# Fitting a nanobody to a rhodanese domain-containing protein

A surface that mixes arginines with hydrophobic side chains poses a chemical problem: a binder must cover the greasy parts without leaving buried charges short of partners. Such a site, built from helices, loops and strands, was the subject here. The target was a rhodanese domain-containing protein from Alphaproteobacteria, and the binder was a nanobody (VHH).

Target sequence: MSNVSRRGFIGASMAGLALASSAKAGVITSDIDAGALRPSKTTPLGLYLSPTAAHKAMQQDPEILFVDVRDPIEITFVGHPEGLDRIVPLMVATHRVDPRSGQYRMAQNPNVVAEFEALLREKGKSKADPLFVTCRSGSRSAHAVRVLIQAGFTNVWNLTEGFEGDTNDQGARALNGWRNAGLPWGYQLAPGVAWQRPAG

Starting nanobody: EVQLVESGGGLVQAGGSLRLSCAASGFSNSIYVITWYRQAPGKEREWVAAIDDLGITYYADSVKGRFTISRDNSKNTVYLQMNSLKPEDTAVYYCNVRILGMLVDVYDYWGQGTQVTVSS

All structures were computed and all effects on binding were judged by how a model scored the interface, so nothing here was measured. Residues are numbered sequentially along each chain, not by an antibody scheme. Each mutant carried a replacement in the nanobody and was compared with the template, the best design up to that point.

## 1. G101L

Gly101 in CDR3 had no side chain to offer, but its backbone was hydrogen-bonded to the backbone of target Met106. With leucine in its place, computed binding went down.

The mutant could not be placed reliably on the target, so its new contacts were unknown. Glycine permits close approaches and backbone angles that other residues resist, and the loop may have relied on that freedom.

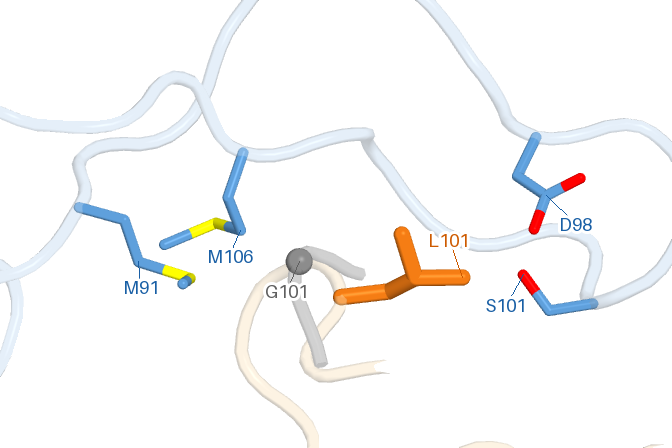
G101L near target Met91, Asp98, Ser101 and Met106, with the old residue in gray, the new side chain in orange and the target's residues in blue. Dashes in these pictures mark polar contacts in a single prediction; the discussion ignores those that don't recur across predictions.

## 2. L54D

Aspartate replaced Leu54 of CDR2, which lay against a target helix at His143, Arg146, Val147 and Gln150. The mutant was predicted to bind far more weakly.

No dependable arrangement of the complex emerged. Although Arg146 offered a positive charge nearby, the short carboxylate probably could not cover the helix as leucine had, and stripping water from it would have been costly.

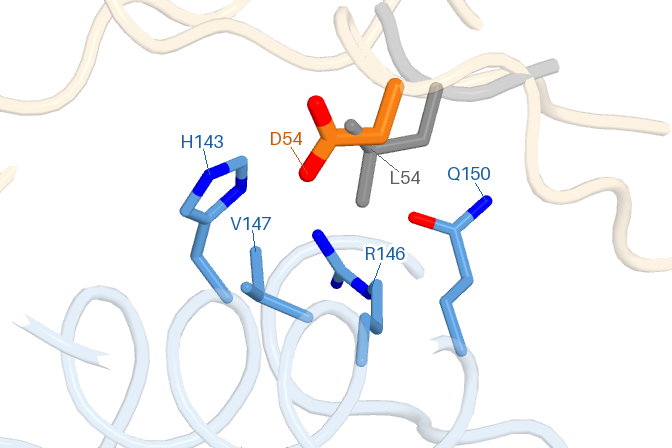
L54D beside target His143, Arg146, Val147 and Gln150.

## 3. G101V

Valine was tried at CDR3 Gly101, the backbone partner of target Met106. By the score, this mutant was far inferior to the template.

Its binding geometry was uncertain. Valine is smaller than leucine yet fared worse, so bulk alone was an unlikely explanation. Its branching right next to the backbone may have restricted the loop more severely.

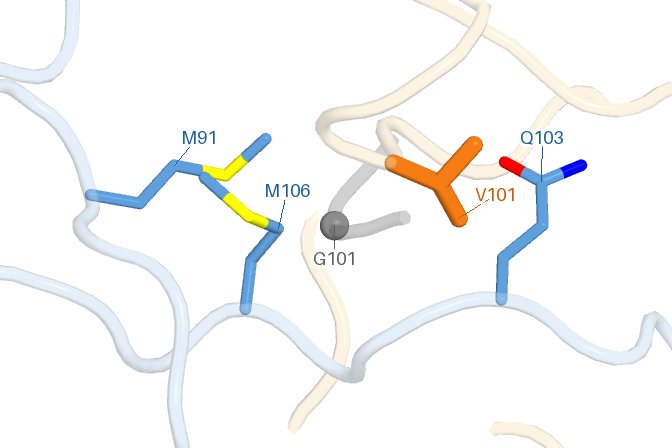
G101V with target Met91, Gln103 and Met106.

## 4. L54E

Leu54, the CDR2 contact with target His143, Arg146, Val147 and Gln150, was changed to glutamate, which reaches one carbon farther than aspartate. Computed binding fell steeply.

The predicted complex was too uncertain for contacts to be read. The similar results with both acids suggested that this patch favored a nonpolar cover over a negative charge of either length.

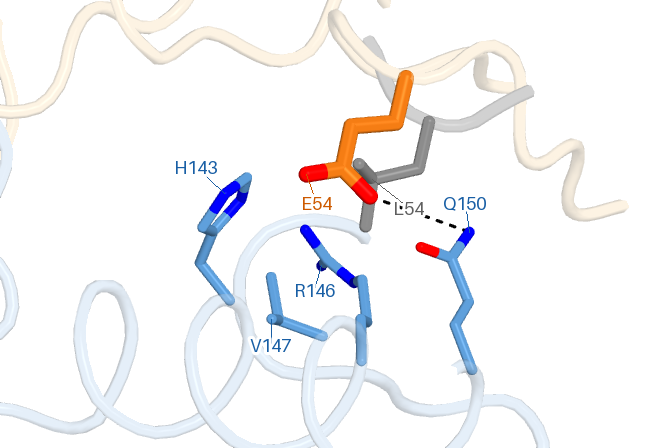
L54E alongside target His143, Arg146, Val147 and Gln150.

## 5. I31E

In CDR1, Ile31 rested on target Leu90, Gln108 and His143. Exchanging it for glutamate gave a mutant predicted to bind more weakly.

The model did not settle on a trustworthy placement. A plausible cause was the loss of hydrophobic packing, together with the arrival of a charge in a partly nonpolar setting.

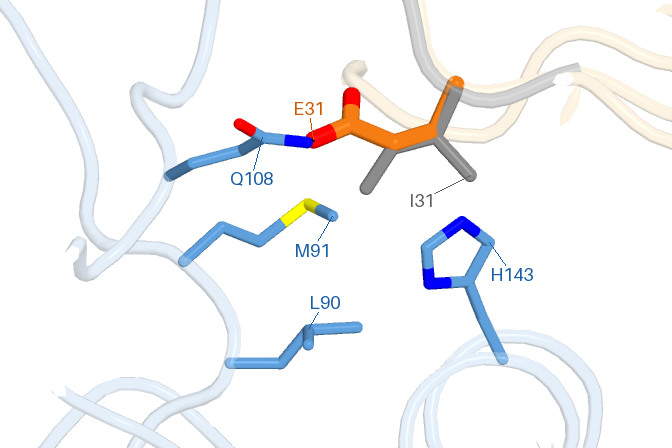
I31E among target Leu90, Met91, Gln108 and His143.

## 6. I31N

Neutral asparagine took the place of the same isoleucine, which had touched target Leu90, Gln108 and His143. Computed binding went down sharply.

New contacts could not be assigned with confidence. Since an uncharged polar residue also failed, charge was probably not the main trouble at this position. Glutamate's longer carbon stem may have preserved a little more of isoleucine's packing than asparagine could.

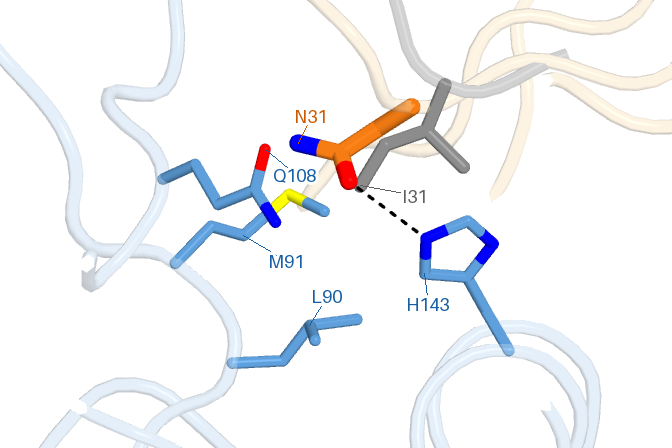
I31N with target Leu90, Met91, Gln108 and His143.

## 7. G101Y

This replacement put a large aromatic ring at CDR3 Gly101, whose backbone bonded to target Met106. The mutant was inferior by the score, and the starting design remained the template.

Its position on the target was unresolved. Tyrosine, like leucine, cost less than valine, which fitted the idea that a side chain here disturbed the loop and that branching near the backbone disturbed it most.

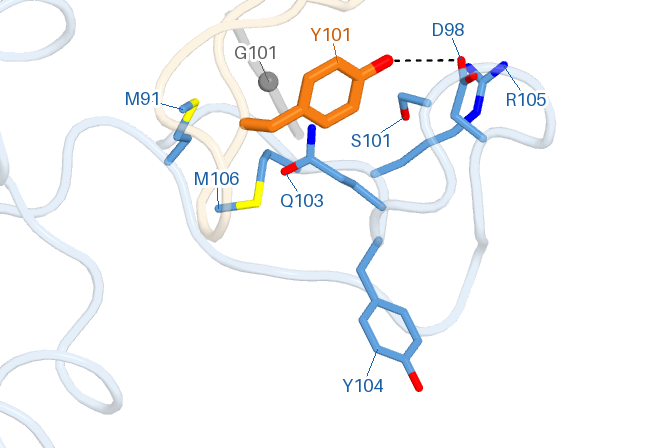
G101Y amid target Met91, Asp98, Ser101, Gln103, Tyr104, Arg105 and Met106.

## 8. R98E

Arg98 in CDR3 touched target Arg38 and Ser40 and hydrogen-bonded to the serine, bringing two positive charges close together. Glutamate reversed the charge on the nanobody's side. Computed binding went up greatly, and this mutant became the template.

Glu98 formed a salt bridge with Arg38 and hydrogen-bonded to both the side chain and the backbone of Ser40. Turning repulsion into attraction was the likely main benefit, although contacts changed along the loop too. Nanobody Met102 left target Asp98, settled against Met106 and gained a backbone hydrogen bond to Arg136, while nanobody Leu103 gained one to target Gln103. The bond from Gly101 to target Met106 disappeared, so it was apparently dispensable in this setting.

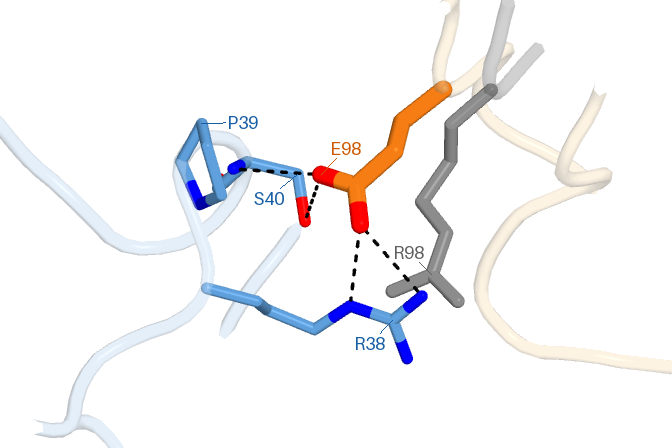
R98E next to target Arg38, Pro39 and Ser40.

## 9. T35I

In the template now carrying R98E, Thr35 of CDR1 lay against target Pro39. When it became isoleucine, the nanobody was predicted to bind more weakly.

Ile35 still touched Pro39, so the contacts did not explain the decline. The larger side chain may have been cramped, or the threonine hydroxyl may have served the nanobody's own structure.

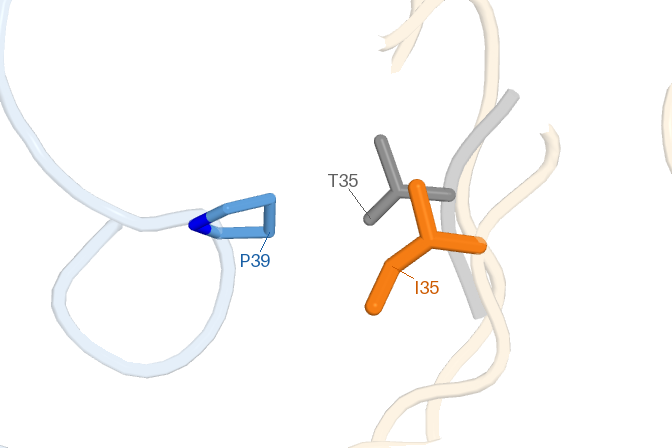
T35I beside target Pro39.

## 10. D105L

Asp105 in CDR3 made salt bridges with target Arg136 and Arg173 and a hydrogen bond to Ser137, but also sat near the like charge of Asp166. Replacing it with leucine lowered computed binding.

Leu105 only grazed target Gln103, Arg136 and Arg173. Nanobody Glu98 lost its bond to the Ser40 backbone, and Met102 lost its hold on target Met106 and Arg136, although Gly101 regained its backbone bond. The aspartate's polar partnerships seemed to outweigh any repulsion from Asp166.

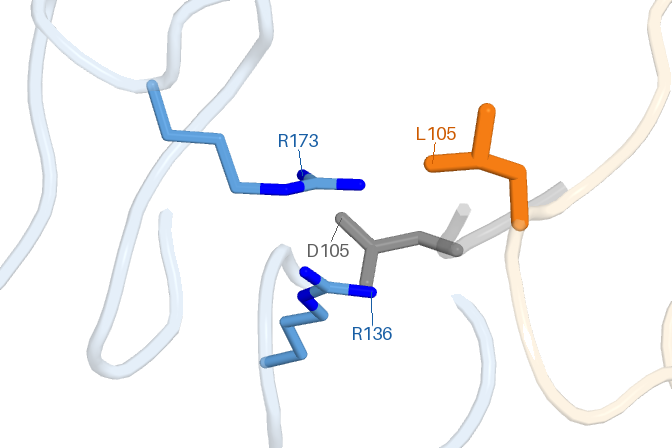
D105L near target Arg136 and Arg173, with the old binder laid onto the new pose.

## 11. D52E

Asp52 of CDR2 formed a salt bridge with target Arg146. Glutamate kept the charge and added a methylene group. This mutant proved far inferior by the score.

Glu52 lay against Arg146 without forming the salt bridge. The extra length probably carried the carboxylate out of position, showing how a conservative replacement can spoil an interaction that depends on geometry.

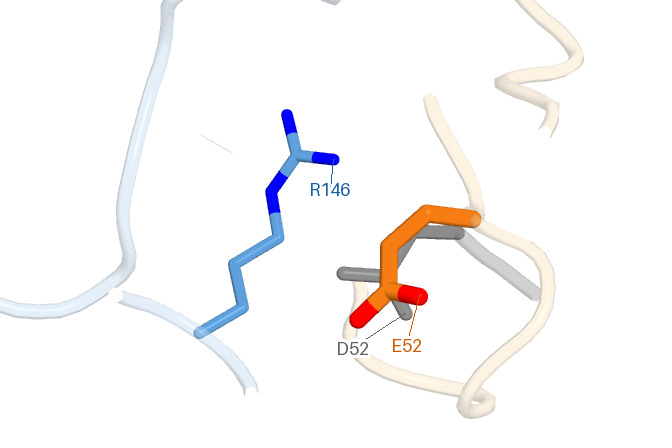
D52E with target Arg146.

## 12. Y109S

Tyr109, at the end of CDR3, made only glancing contact with target Arg100. Shrinking it to serine left computed binding about the same, and the replacement was not carried forward.

Ser109 had no persistent partner on the target, suggesting that the ring had contributed little. The salt bridge from nanobody Asp105 to target Arg136 also vanished, at no evident cost.

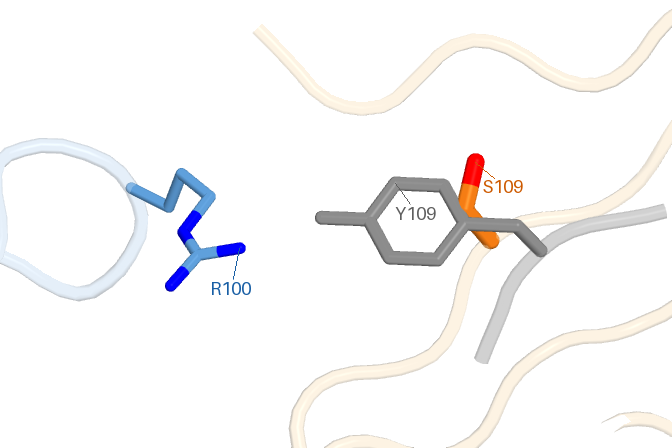
Y109S near target Arg100.

## 13. D52Q

Glutamine, a neutral amide, replaced CDR2 Asp52, the salt-bridge partner of target Arg146. Weaker binding was predicted.

Gln52 touched Arg146 but could not pair with its charge, and nanobody Asp105 lost its bridge to target Arg136. Both longer residues had thus given up the Arg146 salt bridge. Glutamine may have cost less than glutamate because a misplaced amide is easier to bury than a misplaced charge.

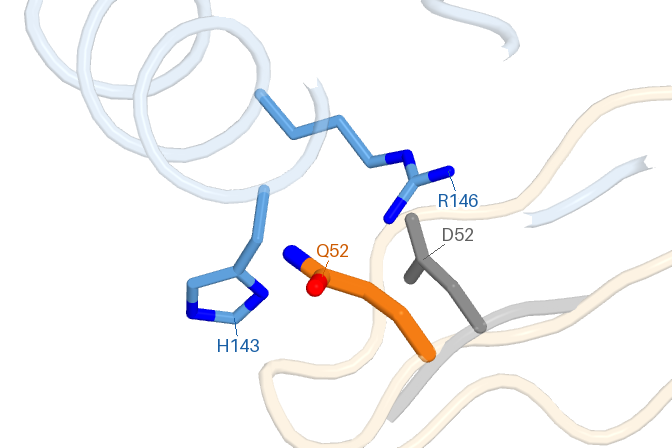
D52Q beside target His143 and Arg146.

## 14. Y107T

Tyr107 in CDR3, which just brushed target Ser101, was changed to threonine. The score put mutant and template roughly level, and the template was kept.

Thr107 made no lasting contact with the target, so this tyrosine also appeared peripheral. Once more, nanobody Asp105 lost its bridge to target Arg136 without a clear penalty.

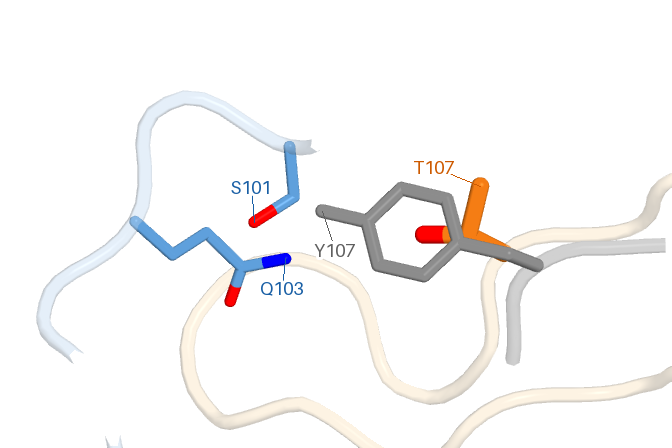
Y107T with target Ser101 and Gln103.

## 15. M102F

Met102 of CDR3 leaned on target Met106 and made a backbone hydrogen bond to Arg136. With phenylalanine there, the nanobody was predicted to bind more tightly, and M102F joined R98E in the template.

Phe102 kept those interactions and also reached target Glu74 and Arg140. The broad, rigid ring probably covered this surface better than flexible methionine had, enough to offset the lost hydrogen bond between nanobody Leu103 and target Gln103.

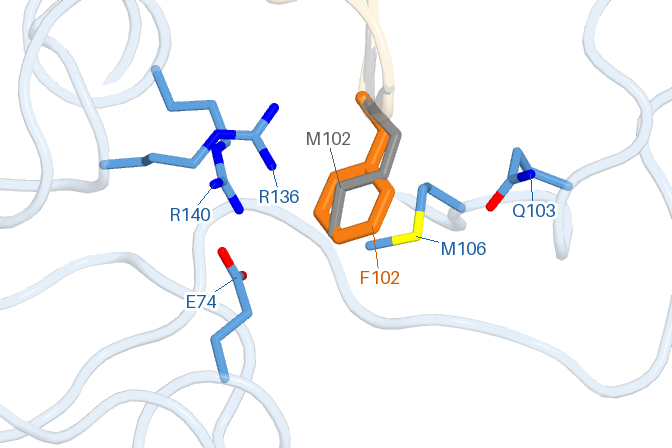
M102F among target Glu74, Gln103, Met106, Arg136 and Arg140.

## 16. L100Y

Nearby in CDR3, Leu100 nestled against target Met91, Ser139 and Arg140. Its replacement by tyrosine sent computed binding far down.

Tyr100 kept Ser139, gave up Met91 and Arg140, touched His143 and hydrogen-bonded to Arg146. The nanobody shifted on the target, and its Glu98 lost the bond to the Ser40 backbone. The ring was probably too long for the space leucine had filled, and its new hydrogen bond did not repay the disturbance.

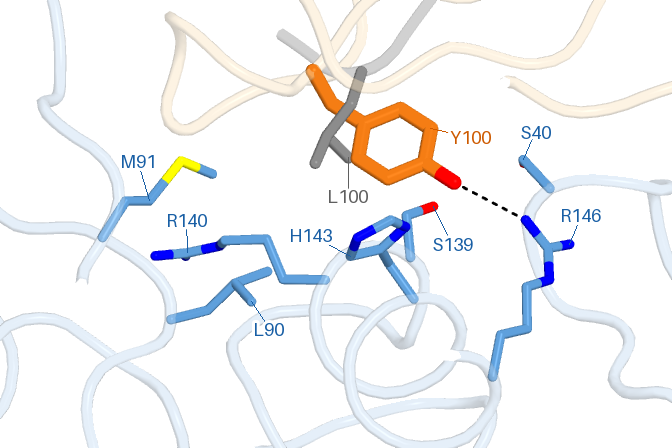
L100Y amid target Ser40, Leu90, Met91, Ser139, Arg140, His143 and Arg146.

## 17. N29D

Asn29 in CDR1, only lightly in contact with target Gln108, became the similarly shaped aspartate. The mutant was inferior by the score.

Asp29 gained a salt bridge with target Arg105. Among other rearrangements, however, nanobody Phe102 lost contact with target Arg140, and nanobody Asp105 lost its bridge to Arg136. The contacts gave no clear cause, but a salt bridge at the wet edge of an interface may have been worth too little to offset changes farther in.

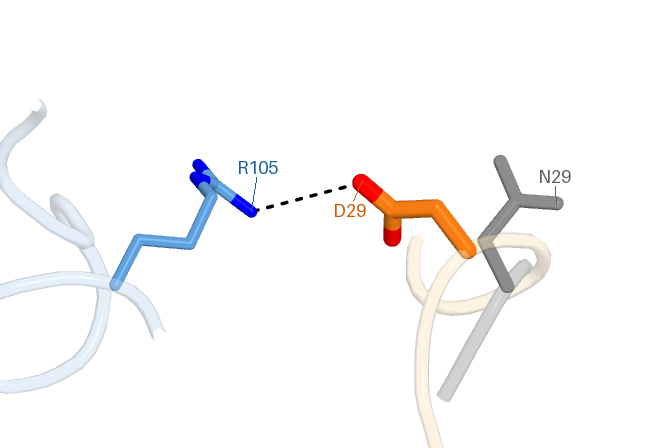
N29D next to target Arg105.

## 18. L54W

Tryptophan offered a larger hydrophobic surface at CDR2 Leu54, which spanned target His143, Arg146, Val147 and Gln150. The mutant was predicted to bind much more weakly and was set aside.

Trp54 touched Val147 and Gln150 but no longer His143 or Arg146. Taken with the two acidic replacements, this suggested that the helix favored leucine's compact shape as well as its nonpolar character.

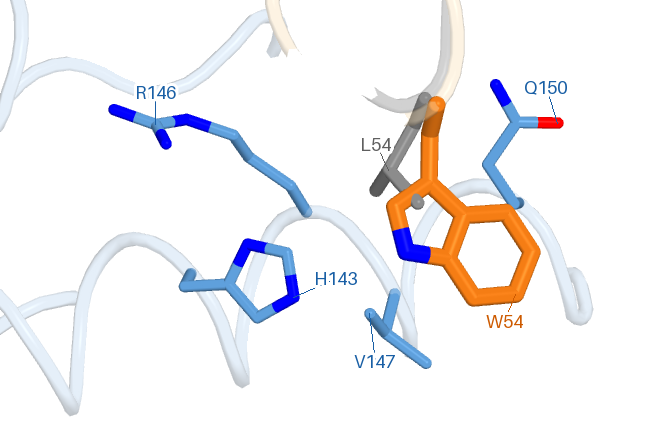
L54W with target His143, Arg146, Val147 and Gln150.

## The final design and what the target favored

The best design was R98E+M102F, predicted to bind far more tightly than the starting nanobody.

Final sequence: EVQLVESGGGLVQAGGSLRLSCAASGFSNSIYVITWYRQAPGKEREWVAAIDDLGITYYADSVKGRFTISRDNSKNTVYLQMNSLKPEDTAVYYCNVEILGFLVDVYDYWGQGTQVTVSS

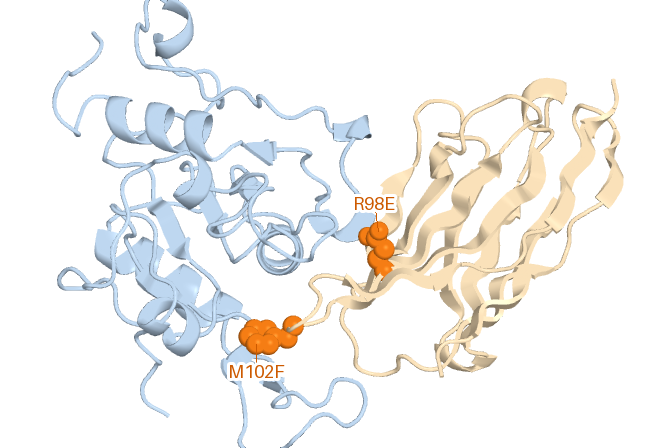
The whole final complex, with the target in pale blue, the nanobody in pale orange and the R98E+M102F side chains as orange spheres.

The predictions favored a binder that met the target's arginines with well-placed acids: Glu98 for Arg38, Asp52 for Arg146, and Asp105 for Arg173 and, less critically, Arg136. Placement mattered along with charge, since position 52 preferred the short reach of aspartate and an extra acid at position 29 lowered computed binding despite forming a salt bridge.

Between these charges, the predictions favored hydrophobic side chains of fitting size. Nanobody Ile31 covered target Gln108 and His143, Leu54 lay along the helix from His143 to Gln150, and Leu100 met Met91, Ser139 and Arg140. Position 102 had room for a phenyl ring against target Glu74, Met106 and Arg140. Threonine was preferred to isoleucine at position 35, and glycine was best at 101, though it was tested only in the starting design. Tyr107 and Tyr109 each tolerated a small polar substitute.

By these predictions, a binder should avoid a positive charge facing target Arg38, polar residues at positions 31 and 54, bulky rings at 54 and 100, a side chain at 101, and the loss of either aspartate at 52 or 105.